# Editing a minibinder against a K Homology domain-containing protein

The binder covered a stretch of strands and loops, along with a neighbouring helical patch, on a K Homology domain-containing protein from a marine metagenome. This surface offered exposed backbone, small polar side chains, prolines and isoleucines, with some basic residues among them.

Target sequence, possibly one domain of the protein: MVIGKVISFSALSWEIDINSYYSAILPASDIFGRDFTSSRDNLSLKLAKGDLIAARIVNTGSREPLITISGQDLGKIDSGELVKISPSKVPRLIGKQGSMIQAIEGATNSSITIGQNGLIILNNDNNSGLERATRAIKMIEINLYEPNLEEKIQNLLDDQN

Starting minibinder, 87 residues: SEFRRFLEEVFGDPEAADRFLERYSELGPVFEELLREGDPEKLEDFREFLLFLYVFAGQMPEDEQLEFIEDFFEYLGLEDLFDEFFR

Structures were computed, and each verdict on binding was predicted from a modelled interface rather than measured.

At the start, binder helix 4 laid Leu51, Phe52, Tyr54, Val55 and Phe56 across the target's strands and loops. In the following binder loop, Gln59 hydrogen-bonded to the target backbone at Asn19 and Tyr21. Binder helix 5 met the helical patch at target Ser88 and Pro91.

## 1. E67M

The E67M mutant was predicted to bind better than the starting design. Glu67, in binder helix 5, had no steady partner, whereas methionine lay against target Leu144 and Tyr145. A flexible nonpolar chain probably suited that hydrophobic patch better than a carboxylate did. Binder Asp13 also gained contact with target Ser62. The edit was carried forward.

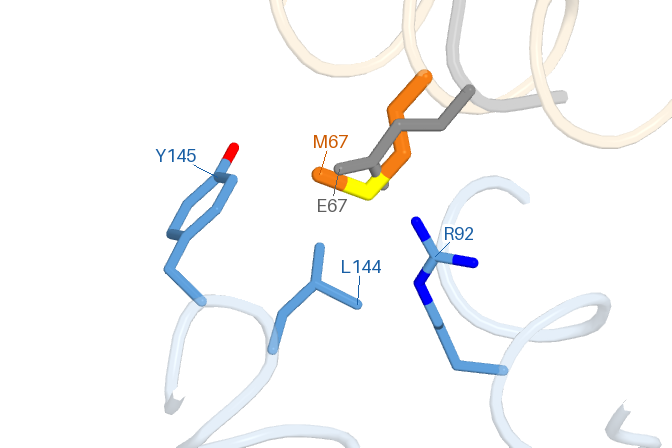
E67M beside target Arg92, Leu144 and Tyr145, with the old side chain gray, the new one orange and target residues blue. Each close-up shows one of several predicted models, with close polar atoms joined by dashes; some don't hold up in repeat predictions, and the text doesn't count them.

## 2. E74W

With E74W, the modelled interaction got stronger. Glu74 in binder helix 5 had only grazed target Lys96, but tryptophan spread over target Arg92, Gly95 and Lys96. Glycine leaves room for a broad ring, and long basic side chains offer it aliphatic surface, which may explain the gain. Nearby, binder Tyr75 reached target Ile94, and binder Glu79 formed a salt bridge with target Lys96. This became the best design so far.

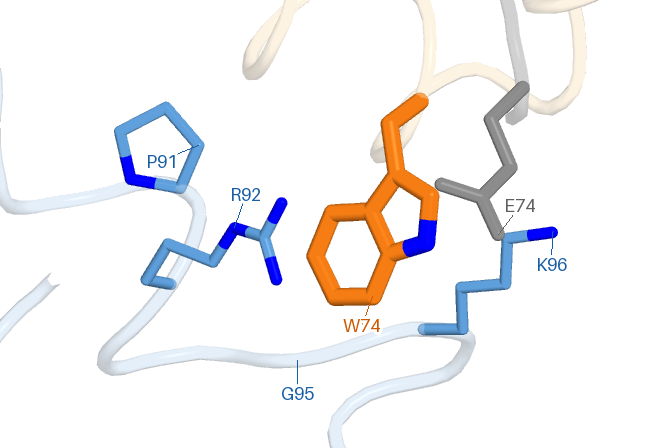
E74W with target Pro91, Arg92, Gly95 and Lys96.

## 3. F56K and E79D

Together, F56K and E79D were predicted to be strongly deleterious. Binder Phe56 had rested on target Ile18, Ser20 and Asn117, and binder Glu79 had paired with target Lys96. The mutant could not be placed reliably on the target, so its contacts were unknown. Burying a charge where a ring had sat could be costly, but neither edit was isolated. Both were dropped.

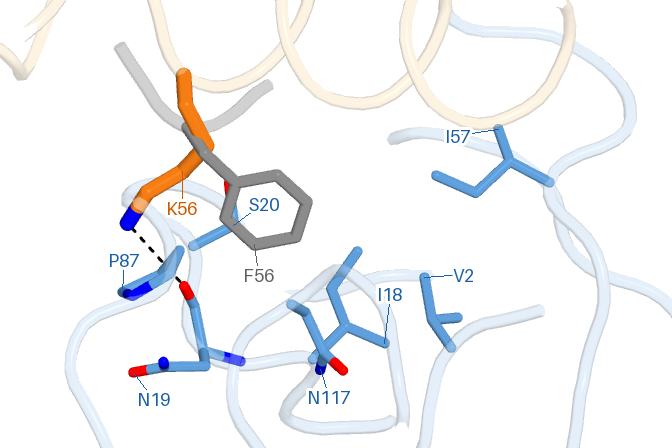
F56K among target Val2, Ile18, Asn19, Ser20, Ile57, Pro87 and Asn117.

## 4. V30L

V30L was predicted to be neutral and was not kept. Neither valine nor leucine at this site in binder helix 3 made steady contact with the target. Some contacts shifted elsewhere, including binder Val55 and Phe56 settling against target Ile57, without a clear net effect.

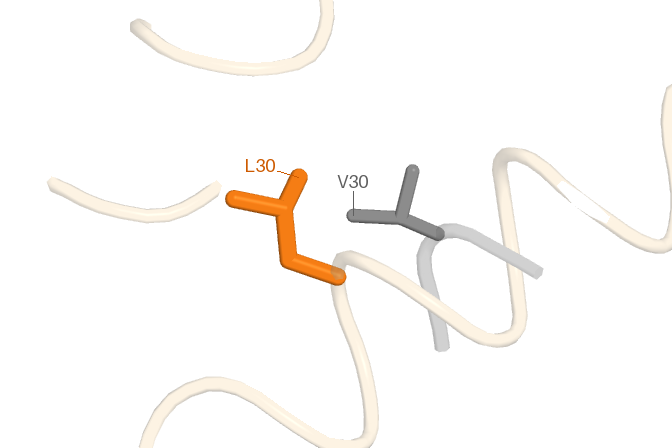
V30L, with the old binder laid onto the new pose and no target residue close enough to draw.

## 5. L51F and F72L

The mutant carrying L51F and F72L was predicted to bind far worse than the best design so far. Binder Leu51 had touched target Ile57 and Asn59, and phenylalanine extended this to Val58 and Thr60. Binder residue 72 only brushed target Pro91 in either form. Meanwhile, binder Phe11 lost its backbone hydrogen bonding to target Thr60. The larger ring may have crowded that pairing, although F72L could also have contributed. Neither edit was retained.

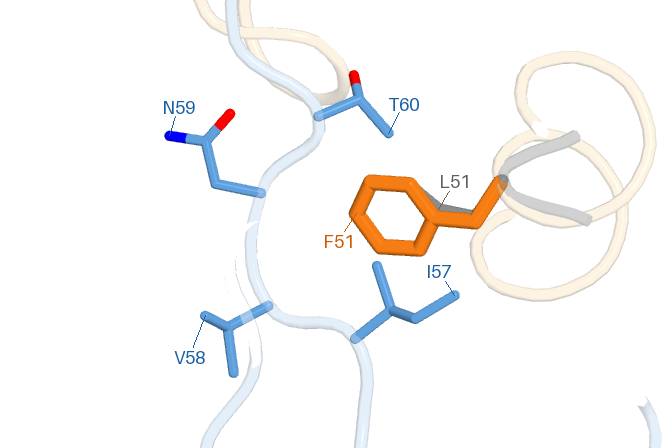
L51F against target Ile57, Val58, Asn59 and Thr60.

## 6. F52I

F52I strengthened the modelled interaction and was carried forward. Phe52 in binder helix 4 had contacted target Val2, Ile57 and Gln116, of which isoleucine kept only Gln116. Binder Val55 now met target Ile57 and binder Phe72 met target Gln116, though binder Asp71 lost its salt bridge to target Arg92. The smaller side chain may have let its neighbours sit closer.

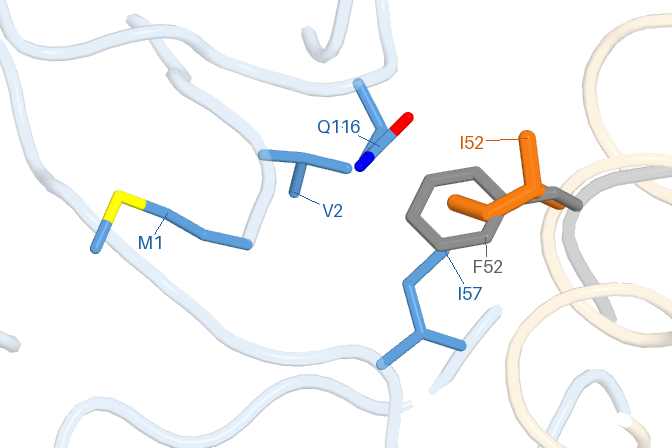
F52I with target Met1, Val2, Ile57 and Gln116.

## 7. W74D

W74D was predicted to be deleterious. Binder Trp74 had covered target Arg92, Gly95 and Lys96, while aspartate found no lasting partner. Despite its complementary charge, the short acid apparently could not replace the ring's surface. Tryptophan stayed.

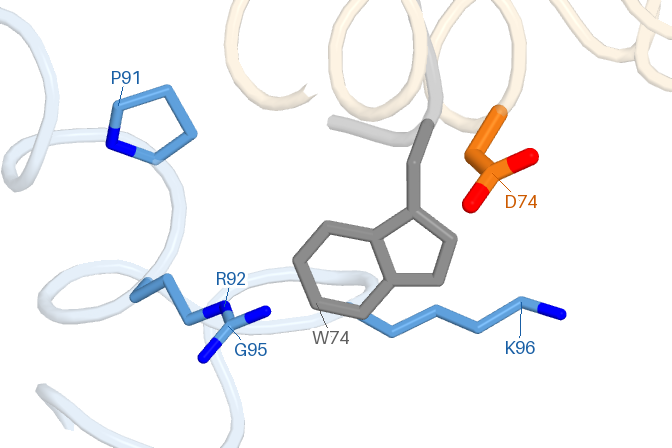
W74D near target Pro91, Arg92, Gly95 and Lys96.

## 8. W74R

The modelled interaction got weaker with W74R. Arginine gave up the ring's contacts with target Arg92, Gly95 and Lys96 and put a positive charge near Arg92. Repulsion may have added to the cost, but with both acidic and basic residues trailing tryptophan, lost packing was the likelier common cause. The edit was discarded.

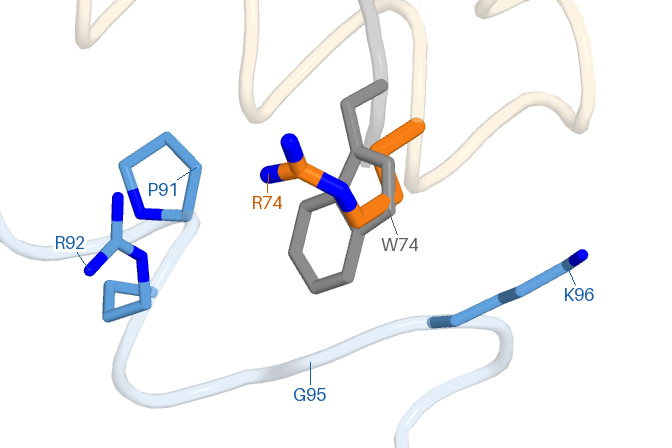
W74R near target Pro91, Arg92, Gly95 and Lys96.

## 9. F68Y and Y75M

Combining F68Y with Y75M left predicted binding about the same. Binder Tyr68 kept the phenylalanine's contacts with target Ser88 and Pro91, and binder Met75 kept the tyrosine's with target Pro91 and Ile94. Both replacements seemed to supply enough nonpolar surface for the same roles. The pair was not adopted.

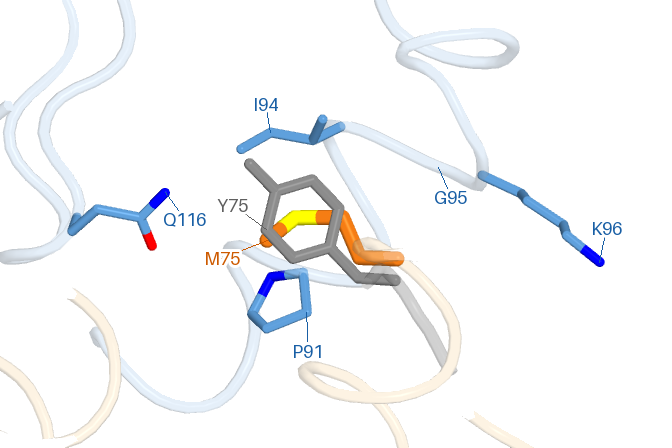
Y75M with target Pro91, Ile94, Gly95, Lys96 and Gln116.

## 10. E79L

E79L made the modelled interaction much weaker. Glu79 in binder helix 6 had formed a salt bridge with target Lys96, and uncharged leucine made no steady contact. Binder Phe72 also left target Pro91 and Gln116, suggesting that the charge pair helped position this end of the binder. Glutamate was retained.

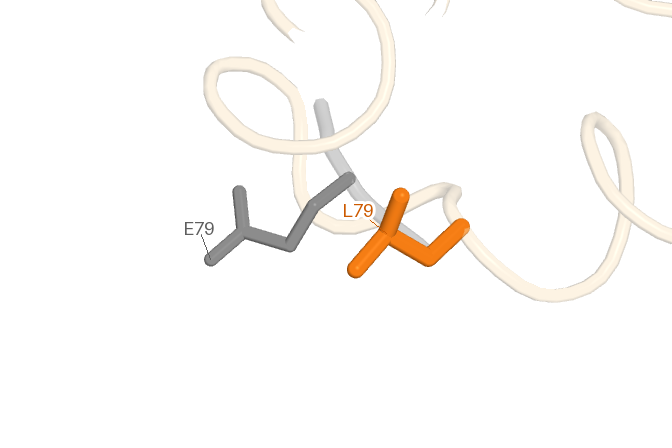
E79L, with the old binder laid onto the new pose and no target residue near enough to show.

## 11. M67F and E79D

With M67F and E79D, the mutant was predicted to bind worse, and it was set aside. Binder Phe67 touched target Tyr145 as methionine had, and binder Asp79 preserved the salt bridge to target Lys96. Elsewhere, binder Phe72 lost target Gln116, while binder Asp71 regained its bridge to target Arg92. These contacts did not clearly explain the decline or assign it to either edit.

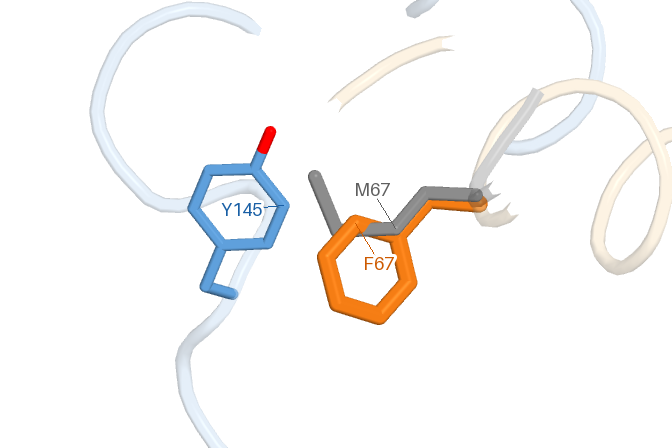
M67F beside target Tyr145.

## 12. R47A and F72M

The pair R47A and F72M was predicted to be highly deleterious. Binder Arg47 had hydrogen-bonded to the backbone of target Val58, which alanine's methyl group cannot do. Binder Phe72 had leaned on target Pro91 and Gln116, and methionine held neither. Either loss could have mattered, and both edits were dropped.

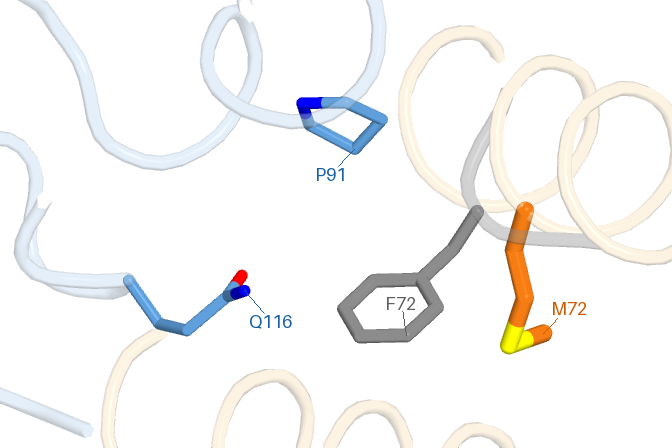
F72M with target Pro91 and Gln116.

## 13. V30L and F56M

V30L together with F56M was predicted to be beneficial, and both were carried forward. Binder Leu30 again had no steady target contact. Binder Phe56 had touched target Val2, Ile18, Ser20, Pro87 and Asn117, whereas methionine settled on Asn19, Ser20 and Pro87. Binder Glu64 gained packing against target Ser88, and binder Phe72 lost its hold on target Pro91 and Gln116. The earlier neutral result for V30L pointed to the flexible methionine as the likelier source of the gain, although that test preceded F52I.

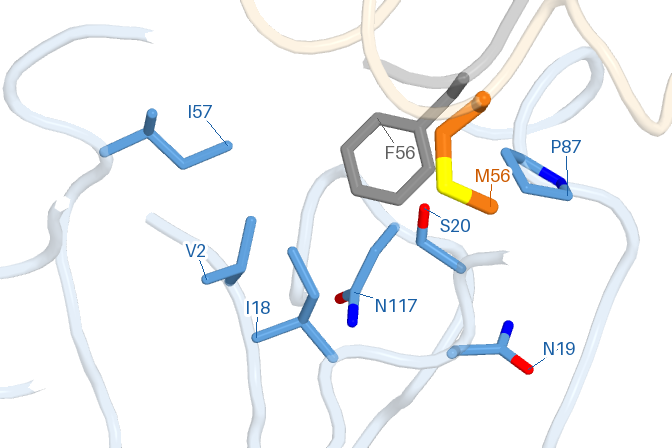
F56M among target Val2, Ile18, Asn19, Ser20, Ile57, Pro87 and Asn117.

## 14. F68I

The F68I mutant was predicted to bind far worse than the best design so far. Binder Phe68 had spanned target Pro87, Ser88 and Pro91, but isoleucine reached only Ser88. Binder Met60 also lost target Pro87. Aromatic faces stack well against proline rings, which could explain both this result and the earlier tolerance of tyrosine here. Phenylalanine stayed.

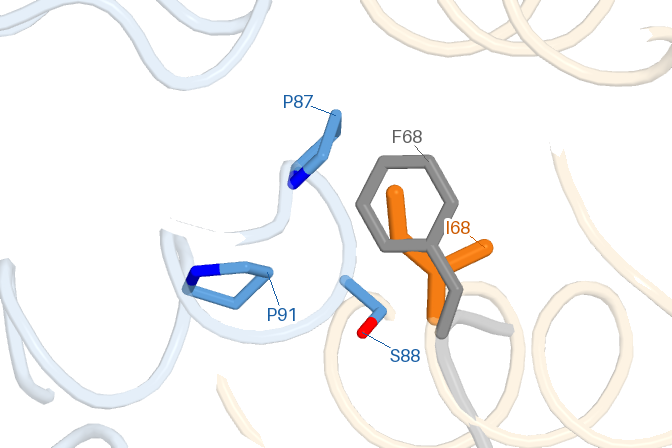
F68I against target Pro87, Ser88 and Pro91.

## 15. E64D

After E64D, the modelled interaction was essentially unchanged. Binder Glu64 had rested against target Ser88 and hydrogen-bonded to it, while the shorter aspartate scarcely reached it. That bond therefore seemed to contribute little, perhaps because water could satisfy the same groups. The edit was not kept.

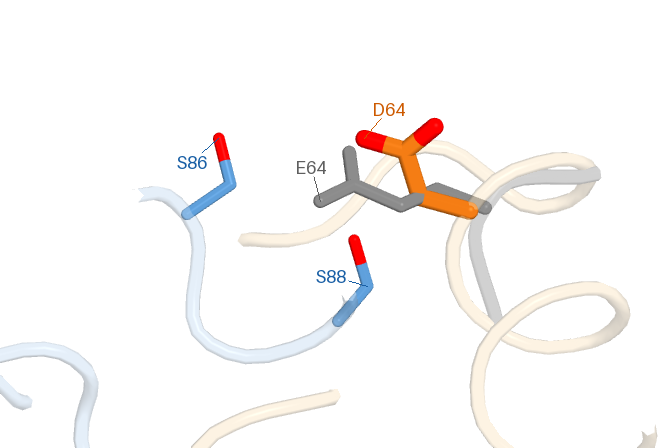
E64D near target Ser86 and Ser88.

## 16. M67L

The prediction for M67L was neutral. Leucine lay against target Tyr145 just as binder Met67 had, suggesting that an aliphatic chain of similar size was sufficient. The best design so far kept methionine.

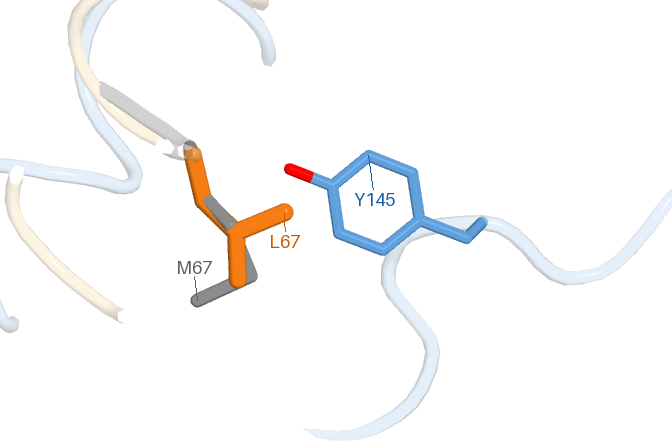
M67L beside target Tyr145.

## 17. E79I

With E79I, the mutant was predicted to bind much worse and was discarded. Isoleucine lost the salt bridge to target Lys96 and made no steady contact in its place. Across the interface, binder Gln59 lost its hydrogen bonds to the target backbone at Asn19 and Tyr21. As with leucine, removing the acid appeared to disturb more than the local pairing.

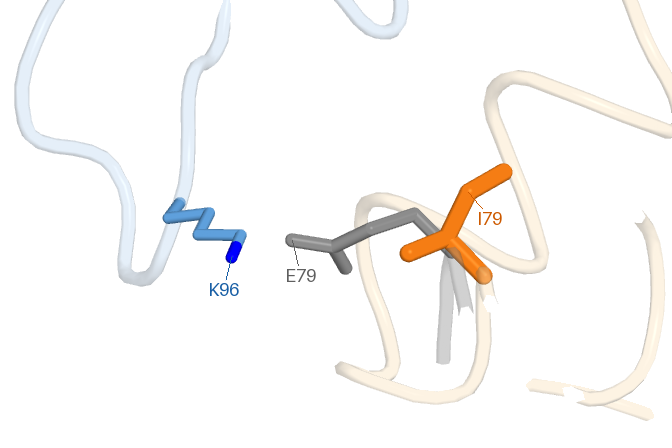
E79I with target Lys96.

## The final design

The overall best was mutant 13, carrying V30L, F52I, F56M, E67M and E74W. It was predicted to bind far better than the start, and its interface was modelled with confidence.

Final sequence: SEFRRFLEEVFGDPEAADRFLERYSELGPLFEELLREGDPEKLEDFREFLLILYVMAGQMPEDEQLMFIEDFFWYLGLEDLFDEFFR

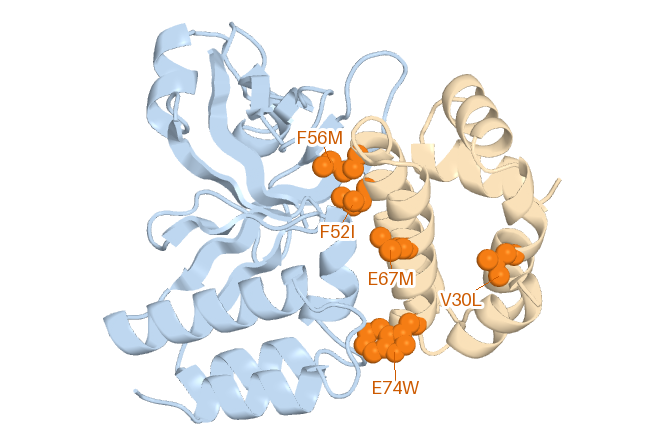
The whole final complex, with the target pale blue, the binder pale orange and side chains that differ from the start as orange spheres.

## What this target wants from a binder

Around the target's helical patch, the predictions favored broad rings and a well-placed acid. Binder position 68 suited an aromatic residue over target Pro87, Ser88 and Pro91, and binder position 74 suited tryptophan across target Arg92, Gly95 and Lys96. Glutamate at binder position 79 supplied the salt bridge to target Lys96. Aspartate could also make it, but appeared only in double mutants predicted to bind worse. Methionine or leucine served at binder position 67 against target Tyr145, while binder positions 64 and 75 showed some tolerance.

Over the strands and loops, the predictions favored moderately sized nonpolar side chains: isoleucine at binder position 52 and, on the less certain evidence of paired edits, leucine at 51 and methionine at 56. The final model also held hydrogen bonds from the backbone of binder Phe11 to target Thr60 and Gly61, and from binder Gln59 to target Asn19 and Tyr21, though neither binder residue was edited.

The clearest things to avoid in the binder, by these predictions, were a charged residue at 74, isoleucine at 68 and an aliphatic residue at 79. Lys56, Phe51 with Leu72, and Ala47 with Met72 also warranted caution, although their individual costs were never separated.